# Designing an antibody Fv against an EF-hand domain-containing protein

Target, an EF-hand domain-containing protein from Pseudomonadota (possibly a single domain of it), its residues written without a prefix: MKTYEGKRSIDGLLVTVDGRPLPEHYEVKQFTSWGFEWTYEGTSPQQLALAILYDHLGDKERAIRLSEPFMKKIVADMDNDWTLTAEEIDAALREIGRK

Starting Fv, with heavy (H:) and light (L:) chains each numbered sequentially: VH: EVQLVESGGGLVQPGGSLRLSCAASGFDLDIRRVHWVRQAPGKGLEWVGALRSVLPSRYNSNLKSRFTISRDTSKNTVYLQMNSLRAEDTAVYYCARKVGESPSLPLEYWGQGTLVTVSS VL: DIQMTQSPSSLSASVGDRVTITCRASESILYFLSWYQQKPGKAPKLLIYNANNLQSGVPSRFSGSGSGTDFTLTISSLQPEDFATYYCKQDLSSPRTFGQGTKVEIK

In silico complex, binder last:
Amino acid sequence: MKTYEGKRSIDGLLVTVDGRPLPEHYEVKQFTSWGFEWTYEGTSPQQLALAILYDHLGDKERAIRLSEPFMKKIVADMDNDWTLTAEEIDAALREIGRK
Amino acid sequence: EVQLVESGGGLVQPGGSLRLSCAASGFDLDIRRVHWVRQAPGKGLEWVGALRSVLPSRYNSNLKSRFTISRDTSKNTVYLQMNSLRAEDTAVYYCARKVGESPSLPLEYWGQGTLVTVSS
Amino acid sequence: DIQMTQSPSSLSASVGDRVTITCRASESILYFLSWYQQKPGKAPKLLIYNANNLQSGVPSRFSGSGSGTDFTLTISSLQPEDFATYYCKQDLSSPRTFGQGTKVEIK
């Protein structure tokens, strides 16, 4: 079961998937040049949403399309240290789709 | 203008249940978290839990089996369902929310609170 | 869970005094700490967020400092309206936790 994590430190932000750094995936879509952010709505939080969704789904077009609602409903609600499992992502996407 | 108004407090017997309401105006509950915080008479503040938009709500570790946070977006209202109430649950219950565009979003807006008394 | 310990539990002070309240976290919370003021019968009011940022509308006599595990709220010249109970809260992770509170009373 794949697990995504984000942590803040004095030296910066660390976002991982199963302990390895999560790429920003600018080659899929670039929303920002400032890297990842979370806990609020914005282009850096949308970049995090995109990167998580692309890594999880493996589908560029779906990741781009879902990045905004996922940013608004998941990434904006994250704590400053957070964990998100593949199972939670799937549940969240089902809820987003119902709307 | 952001406003939060709690209601539904009152006297309830031990073992009983009560549902509190937090009516919100000035923001859309679908995209923002509301927290519940309680304060027993003469005591400090205790975080109860936080609503999330689509993921399961978060709870104080000691309360999660008995308390449930939910919402009705058509009424712009957040609920706190309290079951198996005990005397130590006697408190003023506040709803509060975070607002802002930065990574740290403290509880900026608070309601006035509603009193729950659990007594025989 | 991250425990927040405030000290002192209470203090007596006169108008014009410099007041210092401390808050210690059981593990590093970086700078994710907020301070609240509460007067009897009222909801808490946010004073400071991210350890040292003053909330809009809060007088400049309030200041915060610290990072990691040790944090301080300072009132540079106590005013009559500042007699209240003060709480810290960690904002790093759930469950959110408050300190026990510090009551500031008239000497």
């Amino acid at each position: 079961m794949k697990t995504y994590e984000g942590k803040r430190s004095i030296d910066g932000l660390l976002v991982t998937v199963d302990g390895r750094p999560l790429p920003e995936h600018y080659e899929v879509k670039q929303f920002t040049s400032w890297g990842f952010e979370w806990t609020y709505e914005g282009t850096s939080p949308q970049q995090l949403a995109l990167a998580i969704l692309y890594d999880h789904l493996g589908d560029k077009e779906r990741a781009i399309r879902l990045s905004e609602p996922f940013m608004k409903k998941i990434v904006a609600d994250m704590d400053n240290d957070w964990t998100l499992t593949a199972e939670e992502i799937d549940a969240a996407l089902r809820e987003i789709g119902r709307k | 203008e952001v406003q939060l108004v709690e209601s539904g407090g009152g006297l309830v017997q031990p073992g009983g249940s009560l549902r509190l309401s937090c009516a919100a105006s000035g923001f859309d509950l679908d995209i923002r978290r509301v927290h519940w915080v309680r304060q027993a008479p003469g005591k400090g503040l205790e975080w109860v839990g936080a609503l999330r938009s689509v993921l399961p709500s978060r709870y104080n570790s000691n309360l999660k089996s008995r308390f449930t946070i939910s919402r009705d977006t058509s009424k712009n209202t957040v609920y706190l369902q309290m079951n198996s109430l005990r005397a130590e649950d006697t408190a003023v219950y506040y709803c509060a929310r975070k607002v802002g565009e930065s990574p740290s979003l403290p509880l900026e807006y608070w309601g006035q609170g509603t009193l729950v008394t659990v007594s025989s | 869970d991250i425990q927040m310990t405030q000290s002192p539990s209470s203090l007596s002070a006169s108008v014009g005094d410099r007041v210092t309240i401390t808050c210690r976290a059981s593990e590093s919370i970086l700078y994710f700490l907020s301070w609240y003021q509460q007067k009897p019968g009222k909801a808490p009011k946010l004073l400071i967020y991210n350890a040292n940022n003053l909330q809009s509308g809060v007088p400049s006599r309030f200041s915060g400092s610290g990072s990691g595990t040790d944090f301080t709220l300072t009132i540079s010249s106590l005013q009559p309206e500042d007699f209240a109970t003060y709480y810290c809260k960690q904002d790093l992770s759930s469950p959110r936790t408050f300190g026990q509170g510090t009551k500031v009373e008239i000497k």

All structures and binding outcomes described here come from computation, and none has been measured.

Design 1. The replacement H:S104→I, in CDR-H3, is predicted to bind worse than the parent, meaning the best design so far (here the starting Fv). The serine only grazes T39 in a target loop. With isoleucine, the model cannot place the binder reliably, so there are no new contacts to interpret. A branched, nonpolar side chain may suit this loop position poorly, but that is conjecture. The serine stays.

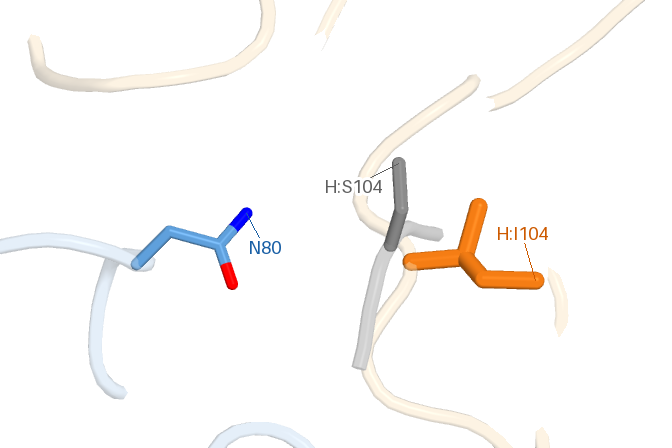
H:S104→I near target N80, with the old side chain in gray, the new one in orange and target residues in blue. Each close-up shows one of several predicted models, with close polar atoms joined by dashes; the description keeps to bonds found in a majority of the models.

Design 2. With H:R33→S, in CDR-H1, computed binding is about unchanged. The arginine lies against D77, hydrogen-bonds to its backbone and forms a salt bridge with D79. Serine gives up the salt bridge but still hydrogen-bonds to D77. Elsewhere, H:D30 gains a backbone hydrogen bond to K73, while H:S53 loses one to D77. The gains and losses appear to cancel, and the parent is kept.

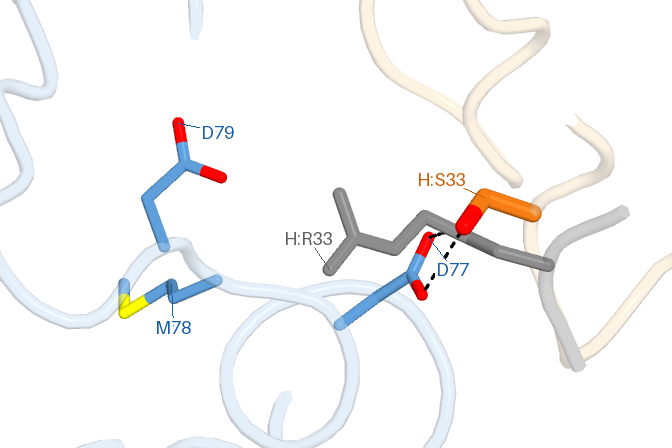
H:R33→S beside target D77, M78 and D79.

Design 3. L:F32→M, in CDR-L1, is neither favored nor disfavored by the calculation. Methionine rests against R8 and N80 just as phenylalanine does. Nearby, H:P103 gains a backbone hydrogen bond to N80 and L:L92 loses its hold on D81. A flexible nonpolar chain seems able to cover this patch as well as an aromatic ring. The replacement is not carried forward.

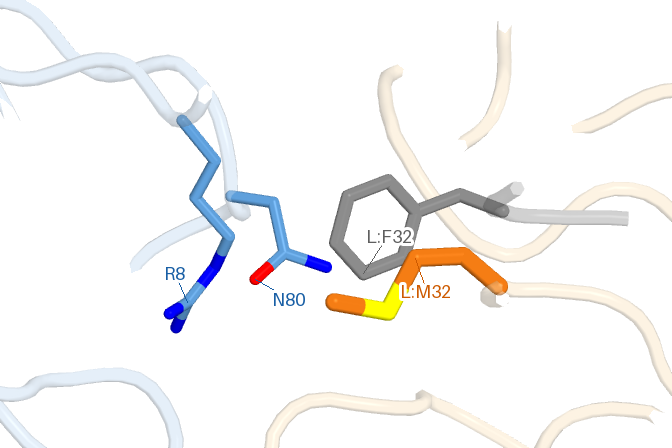
L:F32→M with target R8 and N80.

Design 4. Computed binding goes down sharply when H:S53→G is made in CDR-H2. The serine sits against K73 and hydrogen-bonds to D77 through both its side chain and its backbone, engaging two residues of one target helix. The glycine variant yields no trustworthy model of the complex. Glycine removes the hydroxyl and gives the backbone more freedom, and either could unsettle the loop. The parent stands.

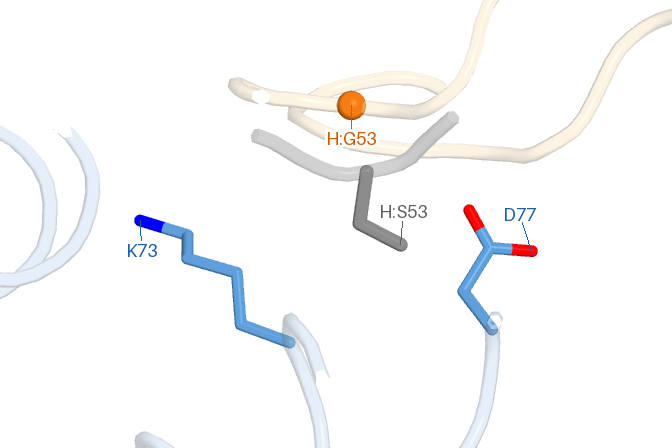
H:S53→G with target K73 and D77.

Design 5. L:S93→G, in CDR-L3, leaves predicted binding much as it was. Both residues make only marginal contact with D79, although H:L55 now reaches L84 and H:P103 gains a backbone hydrogen bond to N80. The chemical change is the same as in design 4, but this serine has no hydrogen bond to the target to lose, which probably explains the tolerance. The replacement is dropped.

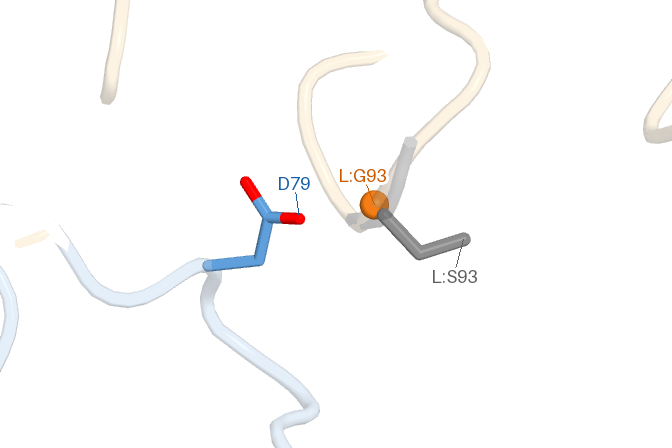
L:S93→G near target D79.

Design 6. Two replacements come together, H:G100→Y in CDR-H3 and L:P95→L in CDR-L3, and the pair is favored by the calculation. The glycine hardly reaches Y40. The tyrosine lies against A76 and D77, hydrogen-bonds to D77 and makes a backbone-to-backbone hydrogen bond with E41, linking a target helix to a target loop. L:95 has no lasting target contact as either residue.

Around K73, H:D30 and H:I31 gain contacts while H:S53 and H:V54 lose theirs, and H:R71 forms a salt bridge with E95. The tyrosine is the likelier contributor, but this design alone cannot separate the two replacements. Both enter the new parent.

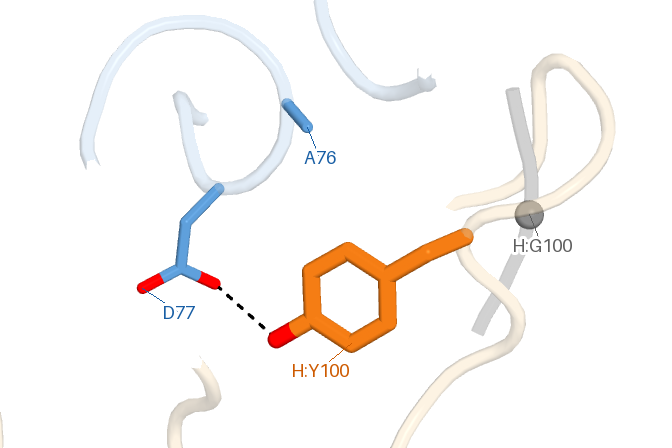
H:G100→Y with target A76 and D77, the old binder laid onto the new pose.

Design 7. The reversion H:Y100→G, with L:L95 left in place, is predicted to bind much worse. The contacts with E41, A76 and D77 vanish, leaving only a faint touch on Y40, and a new contact between H:V54 and I74 does not compensate. This isolates the tyrosine: the parent depends on it, and L:L95 cannot sustain the gain alone. H:Y100 is retained.

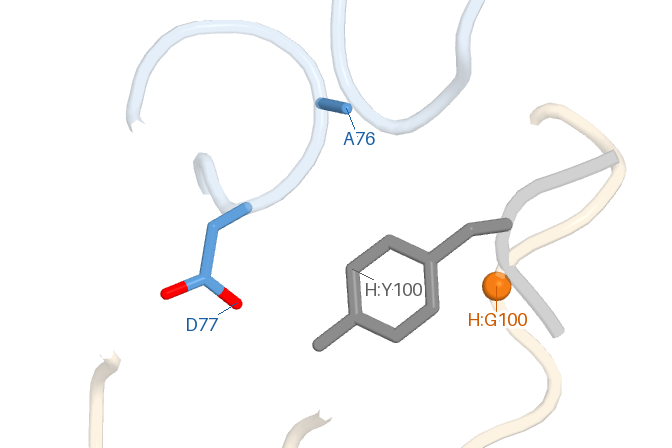
H:Y100→G with target A76 and D77.

Design 8. For H:D30→S, in CDR-H1, the calculation shows no real preference. The aspartate forms a salt bridge with K99 but also sits close to the like charge of E95. Serine removes both the attraction and the repulsion, and keeps the backbone hydrogen bond to K73. A charge placed among mixed target charges may be worth little on balance. The parent keeps its aspartate.

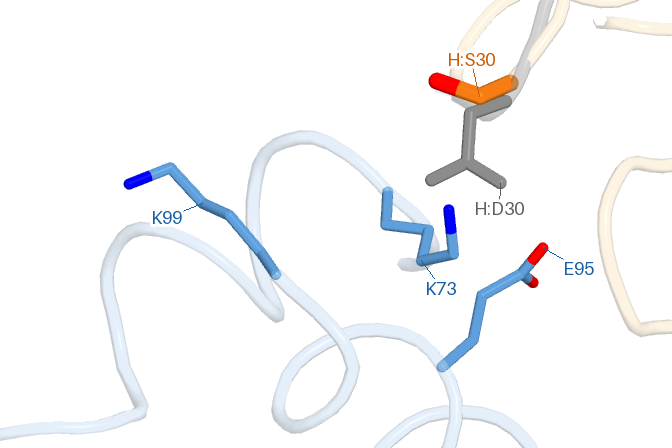
H:D30→S with target K73, E95 and K99.

Design 9. L:L92→Y, in CDR-L3, makes computed binding go up. In this parent the leucine only skims N80 and D81. Tyrosine hydrogen-bonds to the backbone of R8, and its own backbone bonds to N80. L:L30 also comes to rest on I10, while L:D91 loses its backbone bond to N80 and H:L105 leaves D79. A long side chain with a polar tip can reach a backbone group that leucine cannot bond to, which plausibly accounts for the gain. This design becomes the parent.

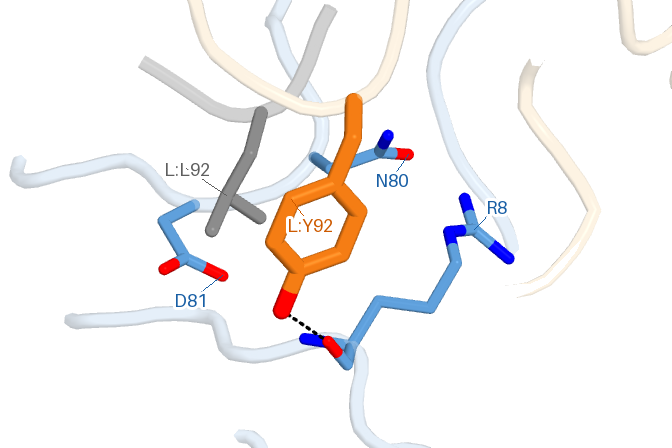
L:L92→Y with target R8, N80 and D81.

Design 10. H:Y100→K is strongly disfavored by the calculation. Lysine might seem a good partner for the acidic E41 and D77, yet it only brushes Y40 and E41 and reproduces none of the tyrosine's interactions. H:D30 and H:I31 also lose contacts with K73, and new ones from H:R32, H:R33 and H:R52 do not make up the deficit. Taken with the glycine result, this suggests that the site rewards a broad ring and that length or positive charge is no substitute. The tyrosine stays.

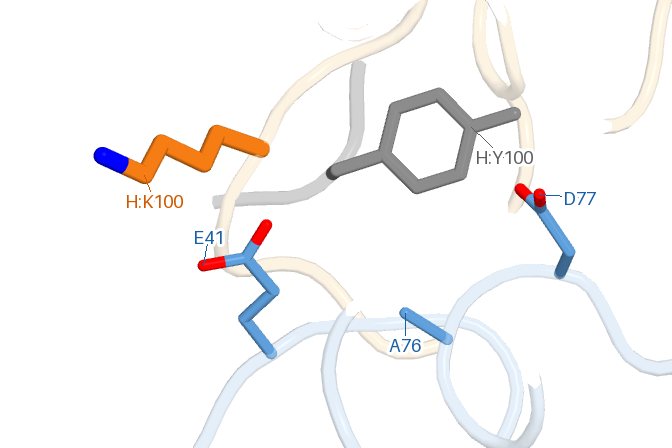
H:Y100→K with target E41, A76 and D77.

Design 11. L:F32→Y is predicted to bind about as well as the parent. The ring still lies against R8 and N80, and the added hydroxyl finds no target partner. L:D91 regains its backbone bond to N80 as L:L30 slips off I10. Phenylalanine, methionine and tyrosine all behave alike here, so the position seems to ask mainly for a sizeable side chain to cover the surface. The parent is unchanged.

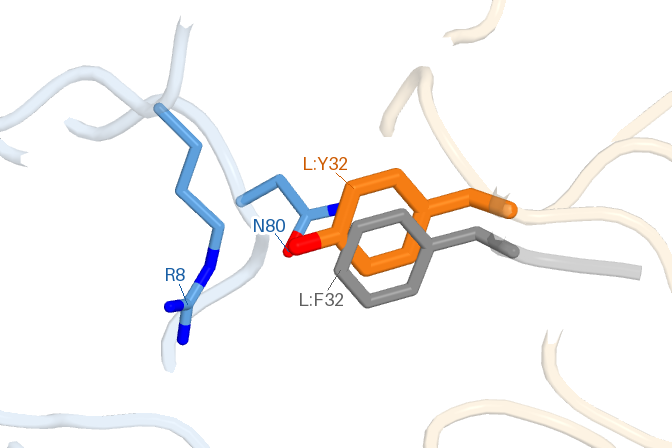
L:F32→Y with target R8 and N80.

Design 12. Combining H:S53→N with H:Y100→F makes computed binding go down steeply. Phenylalanine keeps the backbone bond with E41 and the fit against A76 and D77, but has no hydroxyl to bond to D77. At H:53, serine in this parent lies only loosely near K73, I74, D77 and E95, and asparagine adds no firm contact. The lost hydrogen bond, the larger residue at H:53, or both could be responsible. Neither replacement is kept.

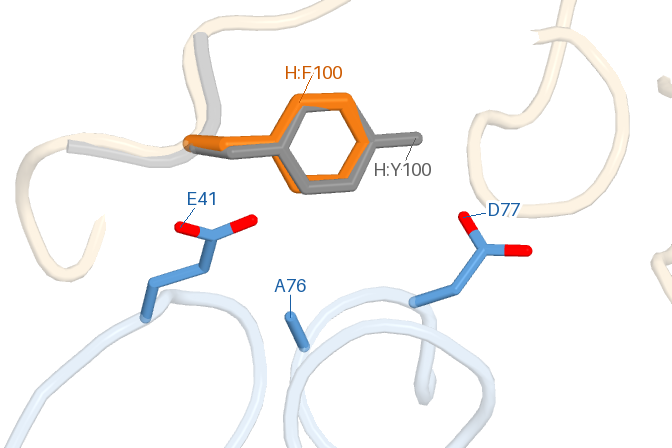
H:Y100→F with target E41, A76 and D77.

Design 13. H:D30→E together with H:L55→N, in CDR-H2, is predicted to bind far worse. Glutamate preserves the salt bridge that the aspartate now makes with K73 and avoids E95, but loses the backbone hydrogen bond to K73. The leucine leans on E88, whereas asparagine holds no persistent contact. H:R33 also loses bonds to D77 and D79, although H:R52 and H:S53 gain some to D77. The tolerance of H:D30→S casts suspicion on losing the nonpolar leucine, but glutamate is a different change and neither replacement is tested alone. Both are discarded.

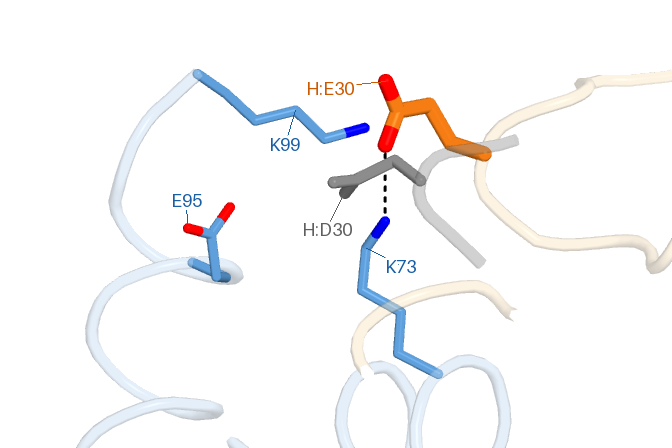
H:D30→E with target K73, E95 and K99.

Design 14. The calculation heavily disfavors H:S53→M. Like the serine, methionine makes only glancing contacts, in its case with K73 and D77, and the surroundings change little. The contacts therefore do not explain so large a drop. Since glycine also fares badly, serine's small size and hydroxyl may together help shape CDR-H2. Asparagine could thus have been enough to cause the drop in design 12, which leaves the value of the H:Y100 hydroxyl unresolved. H:S53 remains.

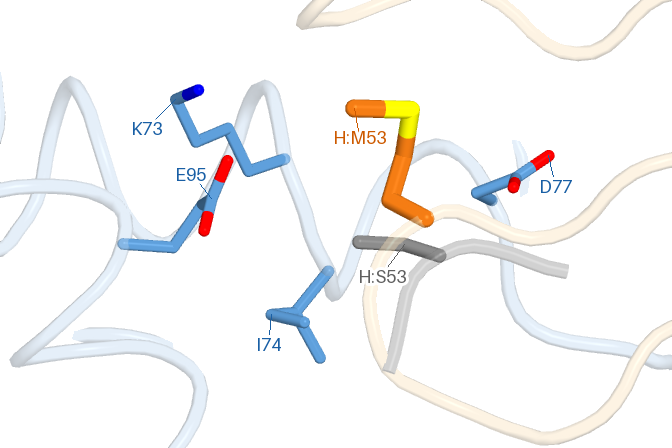
H:S53→M with target K73, I74, D77 and E95.

Design 15. With H:V54→A, in CDR-H2, computed binding goes down. Valine fits against A91, A92 and E95 on a target helix, while alanine reaches only A92. Alanines on a helix offer a shallow nonpolar surface, and the binder probably has to supply the bulk to cover it. The valine is kept.

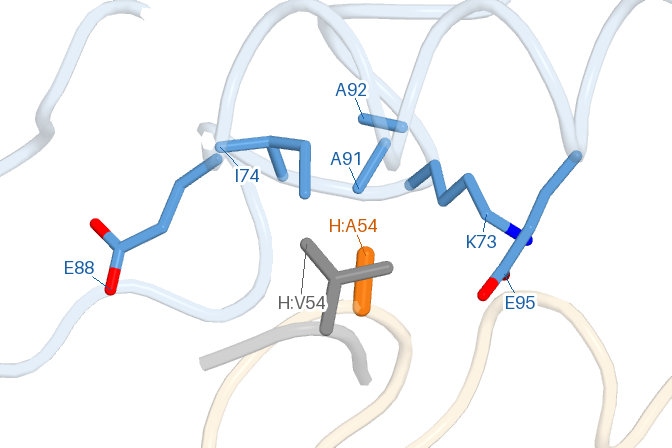
H:V54→A with target K73, I74, E88, A91, A92 and E95.

Design 16. H:R33→S, now made in a parent carrying H:Y100, L:Y92 and L:L95, is predicted to bind better. The arginine's salt bridges with D77 and D79 give way to a serine hydrogen bond with D77. H:R52 moves in to lie against D77 and bond to its backbone, and H:R32 bonds to the backbone of K72. H:L55 leaves E88, and H:R71 loses both its salt bridge with E95 and its unfavorable closeness to K73.

The same replacement is neutral in design 2, so its value depends on context. One reading is that, with H:Y100 also on D77, a small residue at H:33 relieves crowding and lets H:R52 take over the arginine's role. This design is the new parent.

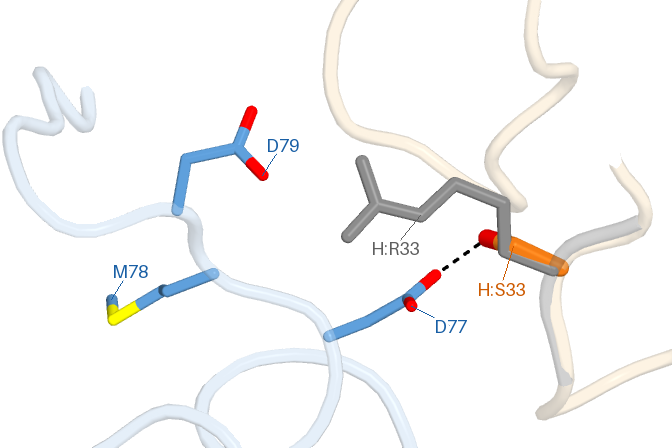
H:R33→S with target D77, M78 and D79.

Design 17. Computed binding holds roughly level with H:I31→L, in CDR-H1. Both isomers rest against K73, so nonpolar contact with the lysine seems to matter more than where the side chain branches. H:D28 loses a salt bridge with K99 and H:R32 its bond to the K72 backbone, at no evident cost. The isoleucine stays.

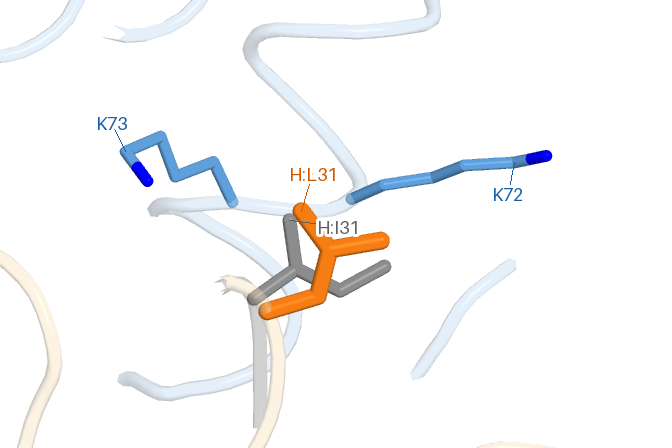
H:I31→L with target K72 and K73.

Design 18. H:P103→R in CDR-H3 and L:D91→E in CDR-L3 together produce no clear change in predicted binding. Arginine keeps the proline's contact with Y40 and adds a salt bridge with E37, but brings its positive charge close to R8. Glutamate makes a backbone hydrogen bond to N80, which the aspartate scarcely contacts, and H:R32 loses its bond to K72. Attraction and repulsion may offset each other, though the separate effects are unknown. Neither replacement is carried forward.

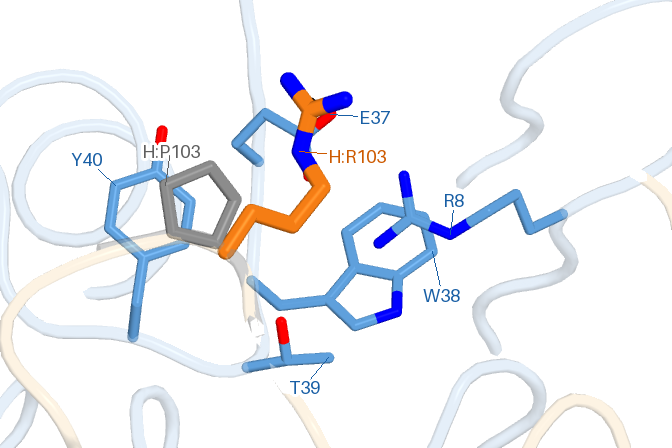
H:P103→R with target R8, E37, W38, T39 and Y40.

The best design overall is design 16, which carries H:R33→S, H:G100→Y, L:L92→Y and L:P95→L. It is predicted to bind far better than the starting Fv, and its interface is modelled with confidence.

Final sequence: VH: EVQLVESGGGLVQPGGSLRLSCAASGFDLDIRSVHWVRQAPGKGLEWVGALRSVLPSRYNSNLKSRFTISRDTSKNTVYLQMNSLRAEDTAVYYCARKVYESPSLPLEYWGQGTLVTVSS VL: DIQMTQSPSSLSASVGDRVTITCRASESILYFLSWYQQKPGKAPKLLIYNANNLQSGVPSRFSGSGSGTDFTLTISSLQPEDFATYYCKQDYSSLRTFGQGTKVEIK

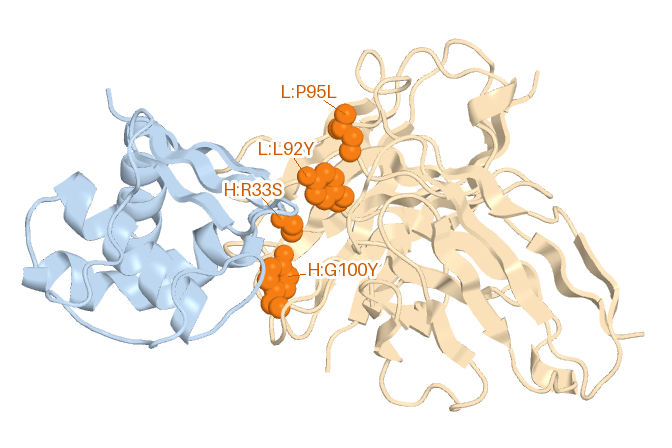
The whole final complex, with the target in pale blue, the binder in pale orange and the side chains that differ from the start as orange spheres.

Against this target, the predictions favor an interface built around D77 and its neighbors. The clearest preference is for tyrosine at H:100, covering A76 and D77 while its backbone pairs with E41. With that tyrosine present, the small, polar serine is preferred to arginine at H:33. In the final model, H:R52 and L:R96 supply the positive charge for D79, and H:R32 does so for E41, although these arginines are not themselves varied.

In CDR-H2, the predictions favor serine at H:53 and a nonpolar side chain larger than alanine at H:54, where valine ends up against I74, E88 and A92. Leucine at H:55, on I74 and M78, is the cautious choice, on weaker evidence. On the light chain, tyrosine at L:92 is favored for reaching the R8 backbone, and L:32 accepts several large side chains over R8 and N80. Serine at H:30, leucine at H:31 and glycine at L:93 are tolerated without benefit, and any contribution from L:L95 remains unproven.

The calculations argue against glycine or lysine at H:100, glycine or methionine at H:53, alanine at H:54 and isoleucine at H:104. They also disfavor the pairs H:N53 with H:F100 and H:E30 with H:N55. Salt bridges made close to a like charge show no clear predicted benefit here, and the computed gains come with side chains that fit the local surface and place a hydrogen bond on it.